User: An exposed phenylalanine sits on a strand at the heart of this site, on a DUF1828 domain-containing protein. How does my 72-residue minibinder meet it?

Target: MTAKNQIRDLLENTYGKIITKELESGETEFVYHADYLDHPFLLIVQIDEAQKLLIMSIMFTDSNADQLLLNQEELKSLKEQYPKYFVDLIDQNLVLTDAINFLKDTYSIEFVEERLSKLEAEAYTILDKIYG

Starting binder: NNGLTLFARILEAIERNFRRQLDYIKKVAKENPEKVTPELAEKIKELQRMIEKKDDPESTNKLILDISEELD

Model: That residue, target Phe86, is surrounded by binder Ile14 and Phe18 from helix 1, and Pro57 and Asn61 from helix 3. Helix 1 also forms salt bridges with target Asp88 and Asp91. Every structure and binding effect here is computed by a predictive model, and none is measured.

User: Say we engineer Lys62→Gln into the binder. Gain, loss, or no real change in binding?

Model: A large predicted gain. On helix 3, Lys62 has no lasting target contact, while glutamine just grazes target Lys84. Binder Asp56 also gains a hydrogen bond to the backbone of target Asn101. Removing a positive charge near a lysine may ease repulsion. This variant becomes the parent sequence, on which the next mutation is made.

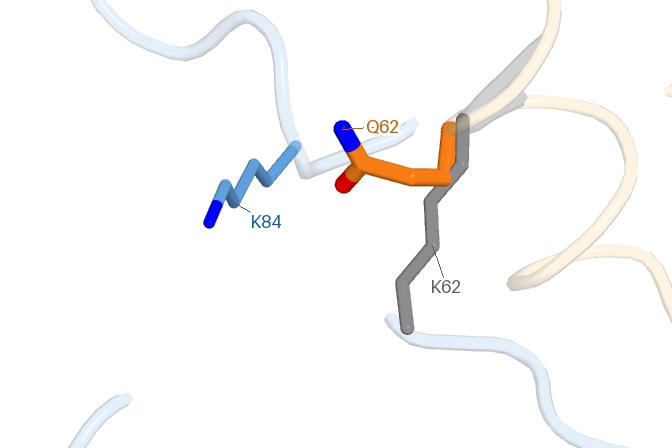
Lys62→Gln near target Lys84, with the old side chain gray, the new one orange and target residues blue. Here and below, any dashes link polar atoms that lie close in one sampled model; some don't hold up in repeat predictions, and the text doesn't count them.

User: For Arg9→Lys, which way does binding move, if at all?

Model: Upward: predicted binding improves. This helix 1 position keeps its salt bridge to target Asp91 and now also rests against that residue and target Ile90. The shorter side chain may fit more snugly while supplying the same charge. Lys9 is kept.

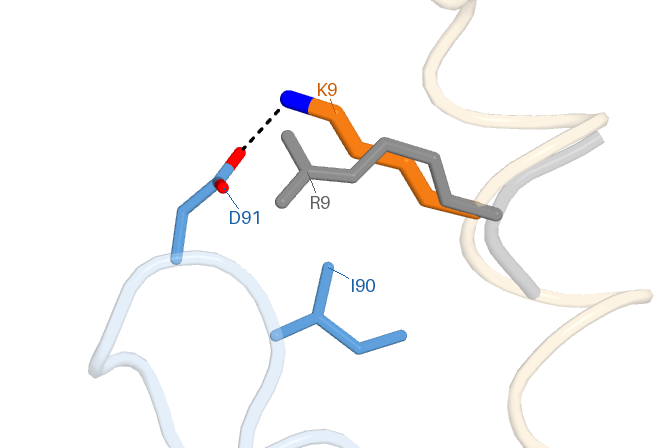
Arg9→Lys with target Ile90 and Asp91.

User: Would you expect Ser59→Thr to loosen the binder's hold?

Model: No, the modelled hold is about the same. Neither side chain at this helix 3 position engages the target consistently, so the extra methyl group seems to matter little. Ser59 stays.

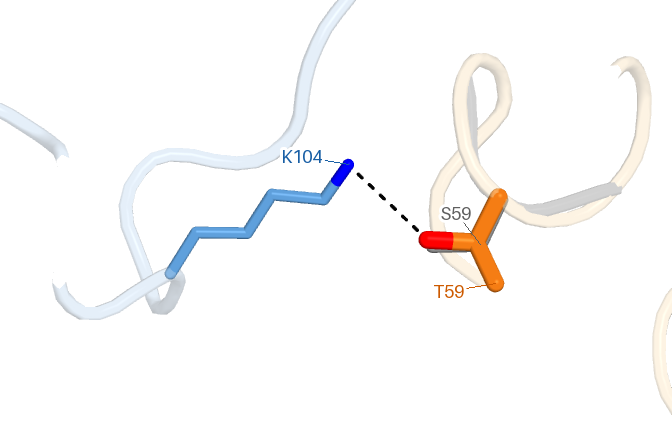
Ser59→Thr with target Lys104.

User: Does Leu11→Met + Asp55→Glu + Glu58→Lys enhance affinity over the parent sequence?

Model: No, predicted affinity is greatly diminished. On helix 3, Glu58 lies against target Ile100 and pairs with target Arg115; lysine gives up both and puts a positive charge beside that arginine. Met11 on helix 1 preserves leucine's contacts with target Leu53 and Ile55, and loop position 55 stays unengaged. The charge reversal is a plausible cause, though this round cannot isolate it. None is kept.

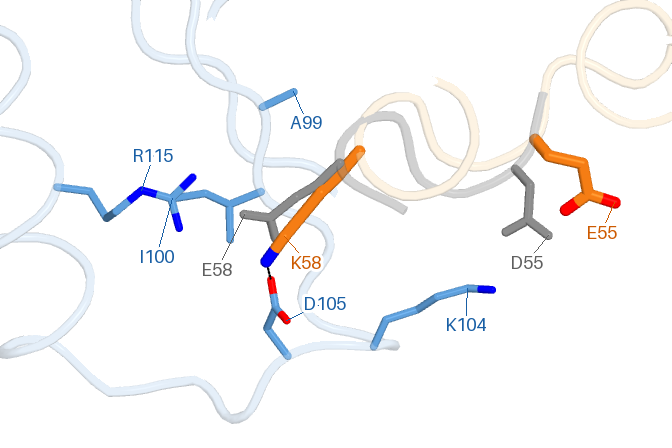
Glu58→Lys + Asp55→Glu with target residues including Ile100, Lys104 and Arg115.

User: Would Phe7→Asn + Ile14→Val likely compromise the hold?

Model: Yes, severely, according to the prediction. In the parent's helix 1, Phe7 lies across target Glu27, Gln46, Asp48 and Ile55, while Ile14 meets target Phe86. The variant cannot be placed reliably on the target, so its contacts are unknown. Both mutations remove nonpolar surface, which may explain the loss, and both are dropped.

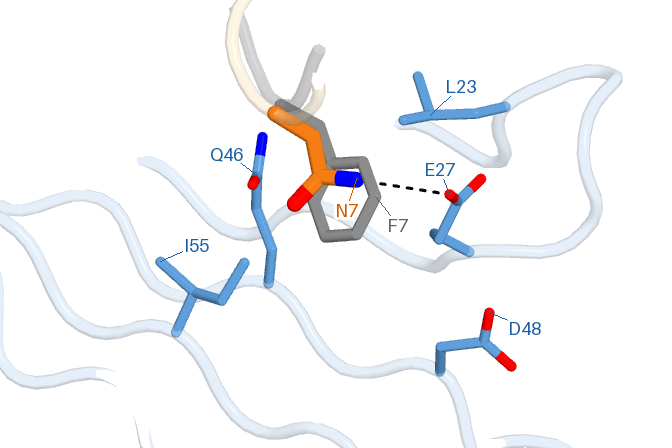
Phe7→Asn with target Leu23, Glu27, Gln46, Asp48 and Ile55.

User: Suppose we introduce Thr5→Ser + Phe7→Tyr + Glu58→Asp. Gain, loss, or no real change?

Model: A predicted gain. Tyr7 retains the ring's packing and adds a hydrogen bond to target Asp48. Asp58 keeps the contacts with target Ile100 and Arg115 and gains a backbone-to-backbone hydrogen bond with target Ala99, although it approaches the like-charged target Asp98. Loop residue Ser5 only brushes target Leu23, where threonine rests more fully. The new hydrogen bonds may be responsible, but no mutation is tested alone. All three carry forward.

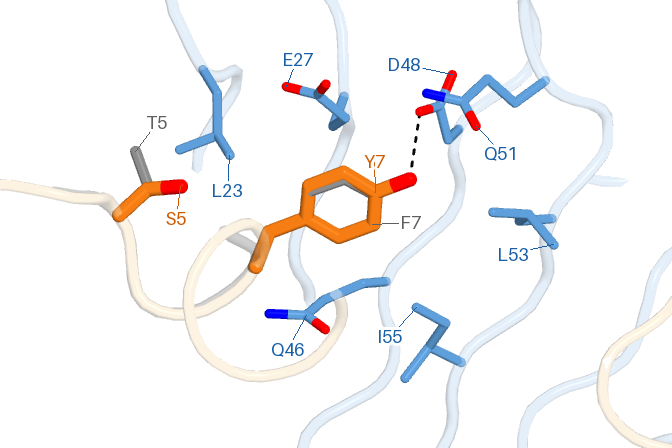
Phe7→Tyr + Thr5→Ser with target residues including Leu23, Gln46, Asp48 and Ile55.

User: What is the direction of any change with Tyr7→Leu + Asp58→Gln?

Model: Steeply downward, in the prediction. Leu7 still reaches target Glu27, Gln46 and Ile55 but loses target Asp48 altogether. Gln58 trades aspartate's contacts, including the salt bridge to target Arg115, for hydrogen bonds to target Asp98 and the backbone of target Lys84. Binder Pro57 also leaves target Ile100. Losing the ring, the charge or both could be to blame, and the parent sequence stands.

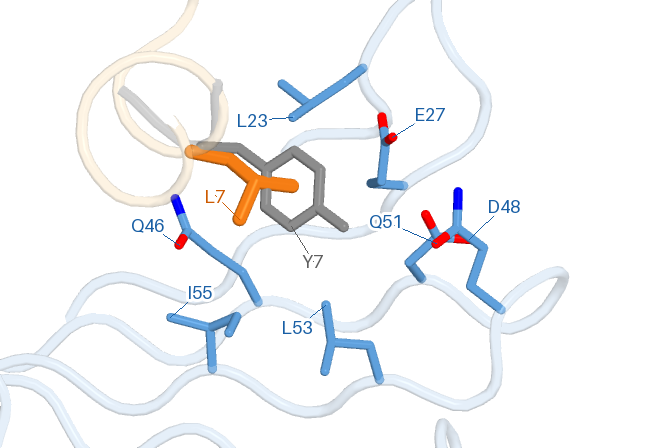
Tyr7→Leu with target residues including Glu27, Gln46, Asp48 and Ile55.

User: Would you expect Arg20→Phe to loosen the hold?

Model: Yes, it loosens in the model. Arg20 on helix 1 sits near the like charge of target Lys79. Phenylalanine removes that pairing but finds no stable partner, while binder Asn17 gains contact with target Phe86. These contacts do not explain the decline. The variant is set aside.

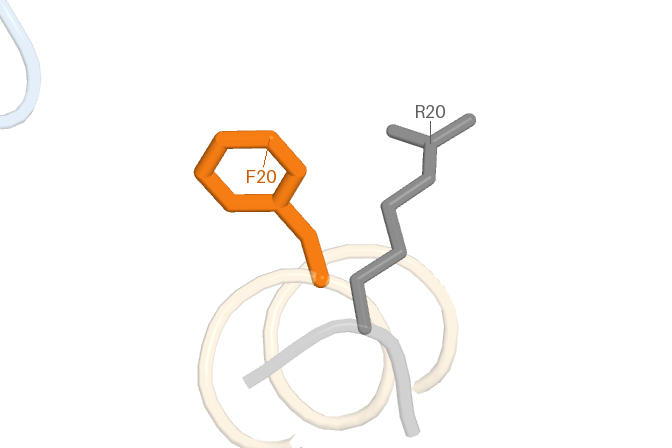
Arg20→Phe, with no target residue close enough to be drawn.

User: Does Leu11→Met alone give higher affinity than the parent sequence?

Model: No, computed affinity is lower. Leucine touches target Leu53 and Ile55, whereas methionine keeps only Ile55. Binder Pro57 also loses target Ile100, and binder Asp58 loses its backbone bond to target Ala99. Branched leucine may support this region better than a flexible chain does. Leu11 stays.

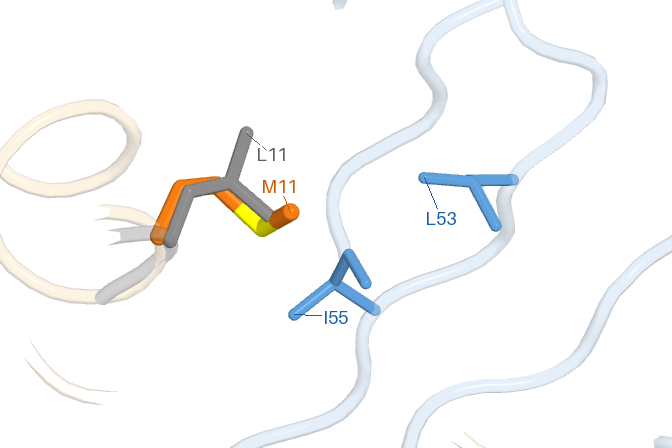
Leu11→Met with target Leu53 and Ile55.

User: Is Arg20→Phe + Val28→Lys likely to compromise the hold?

Model: Unlikely; the hold is predicted to tighten. In place of arginine's like-charge pairing, Phe20 now lies against Lys76, Lys79 and Glu80 on a target helix, whose side chains offer carbon stretches that can suit a ring. Position 28, also on helix 1, has no regular target contact before or after.

Elsewhere, binder Ala13, Ile14 and Asn17 gain packing on target Ile90, Thr97 and Phe86 respectively, while binder Leu6, Ile10 and Asp56 shed some contact. Since Phe20 alone does worse, Lys28 appears to help indirectly, perhaps by shifting how the helix sits. Both join the parent sequence.

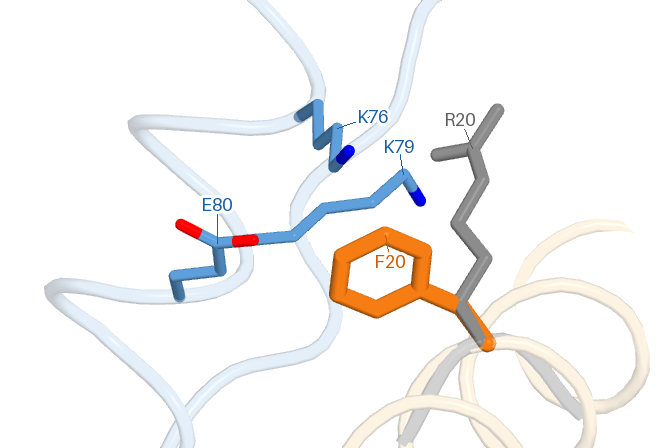
Arg20→Phe with target Lys76, Lys79 and Glu80, the old binder laid onto the new pose.

User: Say we add Lys45→Ala + Ser59→Thr. Gain, loss, or neither?

Model: No real change is predicted. Position 45 on helix 2 stays out of the interface. Ser59 by now hydrogen-bonds to target Lys104, which threonine merely skims, and binder Ile14 loses target Thr97. Those contacts seem to count for little here. Neither mutation is adopted.

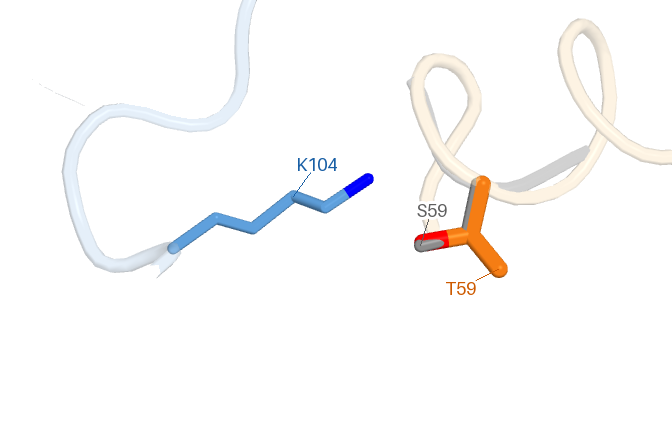
Ser59→Thr beside target Lys104.

User: For Arg16→Leu, which way does any change go?

Model: Downward: modelled binding deteriorates sharply. Arg16 on helix 1 forms a salt bridge with target Asp88, and uncharged leucine finds nothing to replace it. Other contacts shift both ways, with binder Leu6 regaining target Met59 and binder Phe20 losing target Lys76, for example. The lost bridge probably contributes. Arg16 stays.

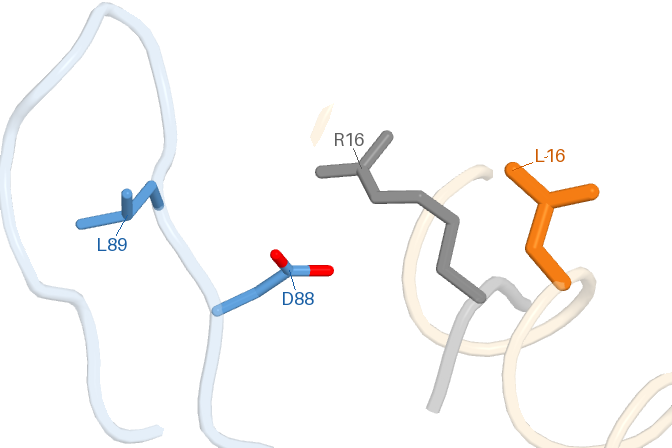
Arg16→Leu with target Asp88 and Leu89.

User: Should Pro57→Ile loosen the binder's grip?

Model: Yes, it is expected to loosen. Proline, at the start of helix 3, touches target Leu53. Isoleucine keeps that and adds target Phe86, Ala99 and a backbone hydrogen bond to target Asn101. Neighbouring binder Asp58 gains polar contacts but stops packing against target Ile100 and Asn101. The contacts give no clear explanation; proline's rigidity may help set the start of the helix. Pro57 is retained.

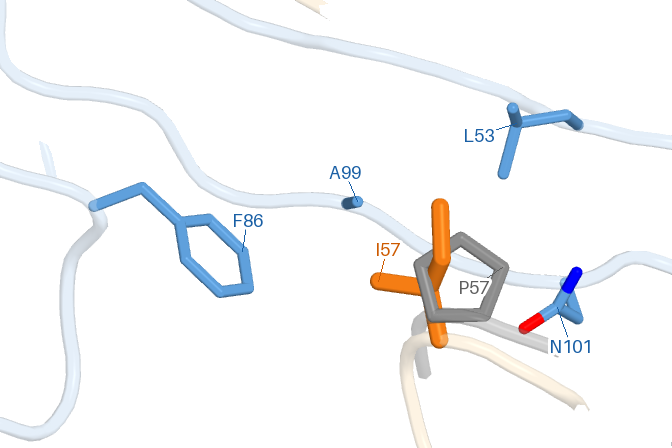
Pro57→Ile with target Leu53, Phe86, Ala99 and Asn101.

User: Does Arg16→Lys show enhanced affinity over the parent sequence?

Model: No, predicted affinity is much diminished. Lysine still forms the salt bridge to target Asp88, so the contacts leave this unexplained. Together with the leucine result, it suggests that the position needs arginine's reach or its broad, hydrogen-bonding guanidinium group as well as its charge. The parent sequence is unchanged.

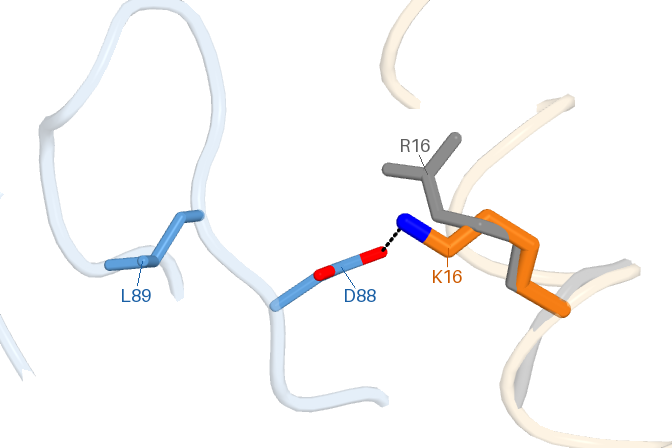
Arg16→Lys with target Asp88 and Leu89.

User: Would Gln21→Ala likely compromise the hold?

Model: Yes, the computed hold weakens greatly. Gln21 on helix 1 hydrogen-bonds to the backbone of target Lys79, which alanine's methyl group cannot do. Binder Asp58 also loses contacts with target Ile100 and Asn101, although binder Ile10 and Leu11 gain some packing. The glutamine may pin this part of the helix in place, and it stays.

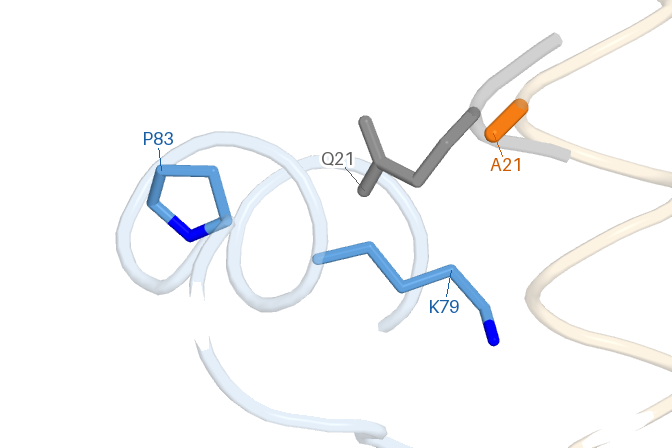
Gln21→Ala with target Lys79 and Pro83.

User: Say we engineer in Glu15→Gln + Gln21→Ala. Gain, loss, or no real change?

Model: A large predicted loss. Position 15 on helix 1 has no settled target contact in either form. The bond to target Lys79 disappears again, binder Phe20 slips off target Lys76 and Lys79, and binder Asn17 leaves target Phe86, despite some new contacts elsewhere. Ala21 alone does comparable harm, and Gln15 does not rescue it. Neither is kept.

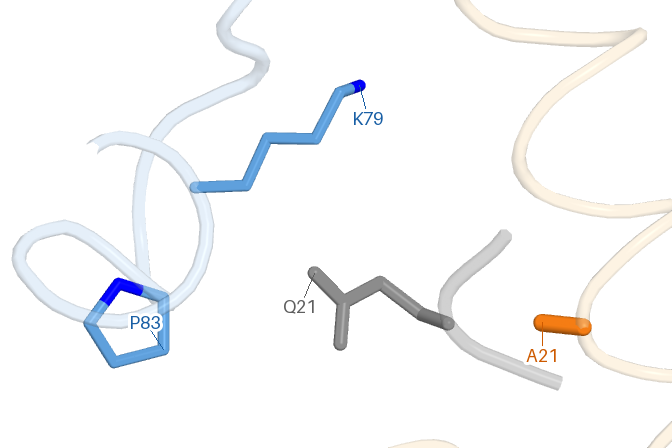
Gln21→Ala in the double variant, with target Lys79 and Pro83.

User: Which design comes out best overall?

Model: The one carrying Thr5→Ser + Phe7→Tyr + Arg9→Lys + Arg20→Phe + Val28→Lys + Glu58→Asp + Lys62→Gln. It is predicted to bind far better than the starting binder, with a confidently modelled interface.

Final binder: NNGLSLYAKILEAIERNFRFQLDYIKKKAKENPEKVTPELAEKIKELQRMIEKKDDPDSTNQLILDISEELD

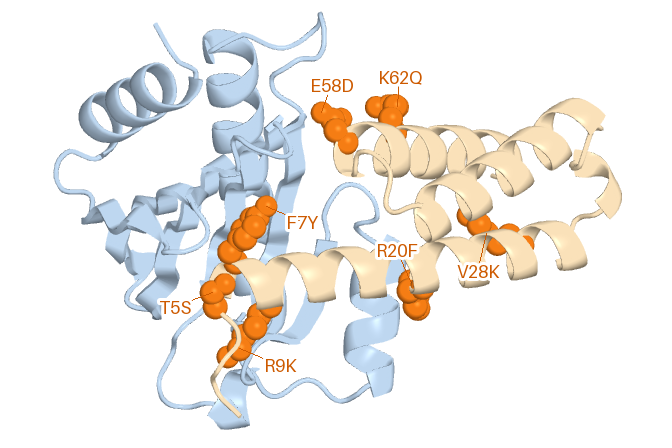
The whole final complex, with the target pale blue, the binder pale orange and side chains that differ from the start as orange spheres.

User: What does this target want from a binder?

Model: The predictions favor a helix 1 that lays nonpolar side chains on the target's strands, with binder Ile10 on target Ile90 and binder Ile14 and Phe18 on target Phe86. Around these they favor specific polar partners: lysine at binder position 9 for target Asp91, arginine at 16 for target Asp88, and glutamine at 21 for the backbone of target Lys79. An aromatic residue at binder position 7 looks preferable, especially tyrosine for target Asp48, though that evidence comes from combined mutations. Binder Phe20 helps against the target helix when Lys28 accompanies it.

On binder helix 3, they favor proline at 57, neutral glutamine at 62 near target Lys84, and probably an acidic residue at 58, which pairs with target Arg115 in earlier designs and target Lys104 in the final one.

In the binder, they disfavor methionine at 11, leucine or lysine at 16, alanine at 21 and isoleucine at 57, along with combinations that remove the ring at 7 or the negative charge at 58. Conserving charge is no guarantee: the same arginine-to-lysine mutation improves predicted binding at position 9 and sharply weakens it at 16.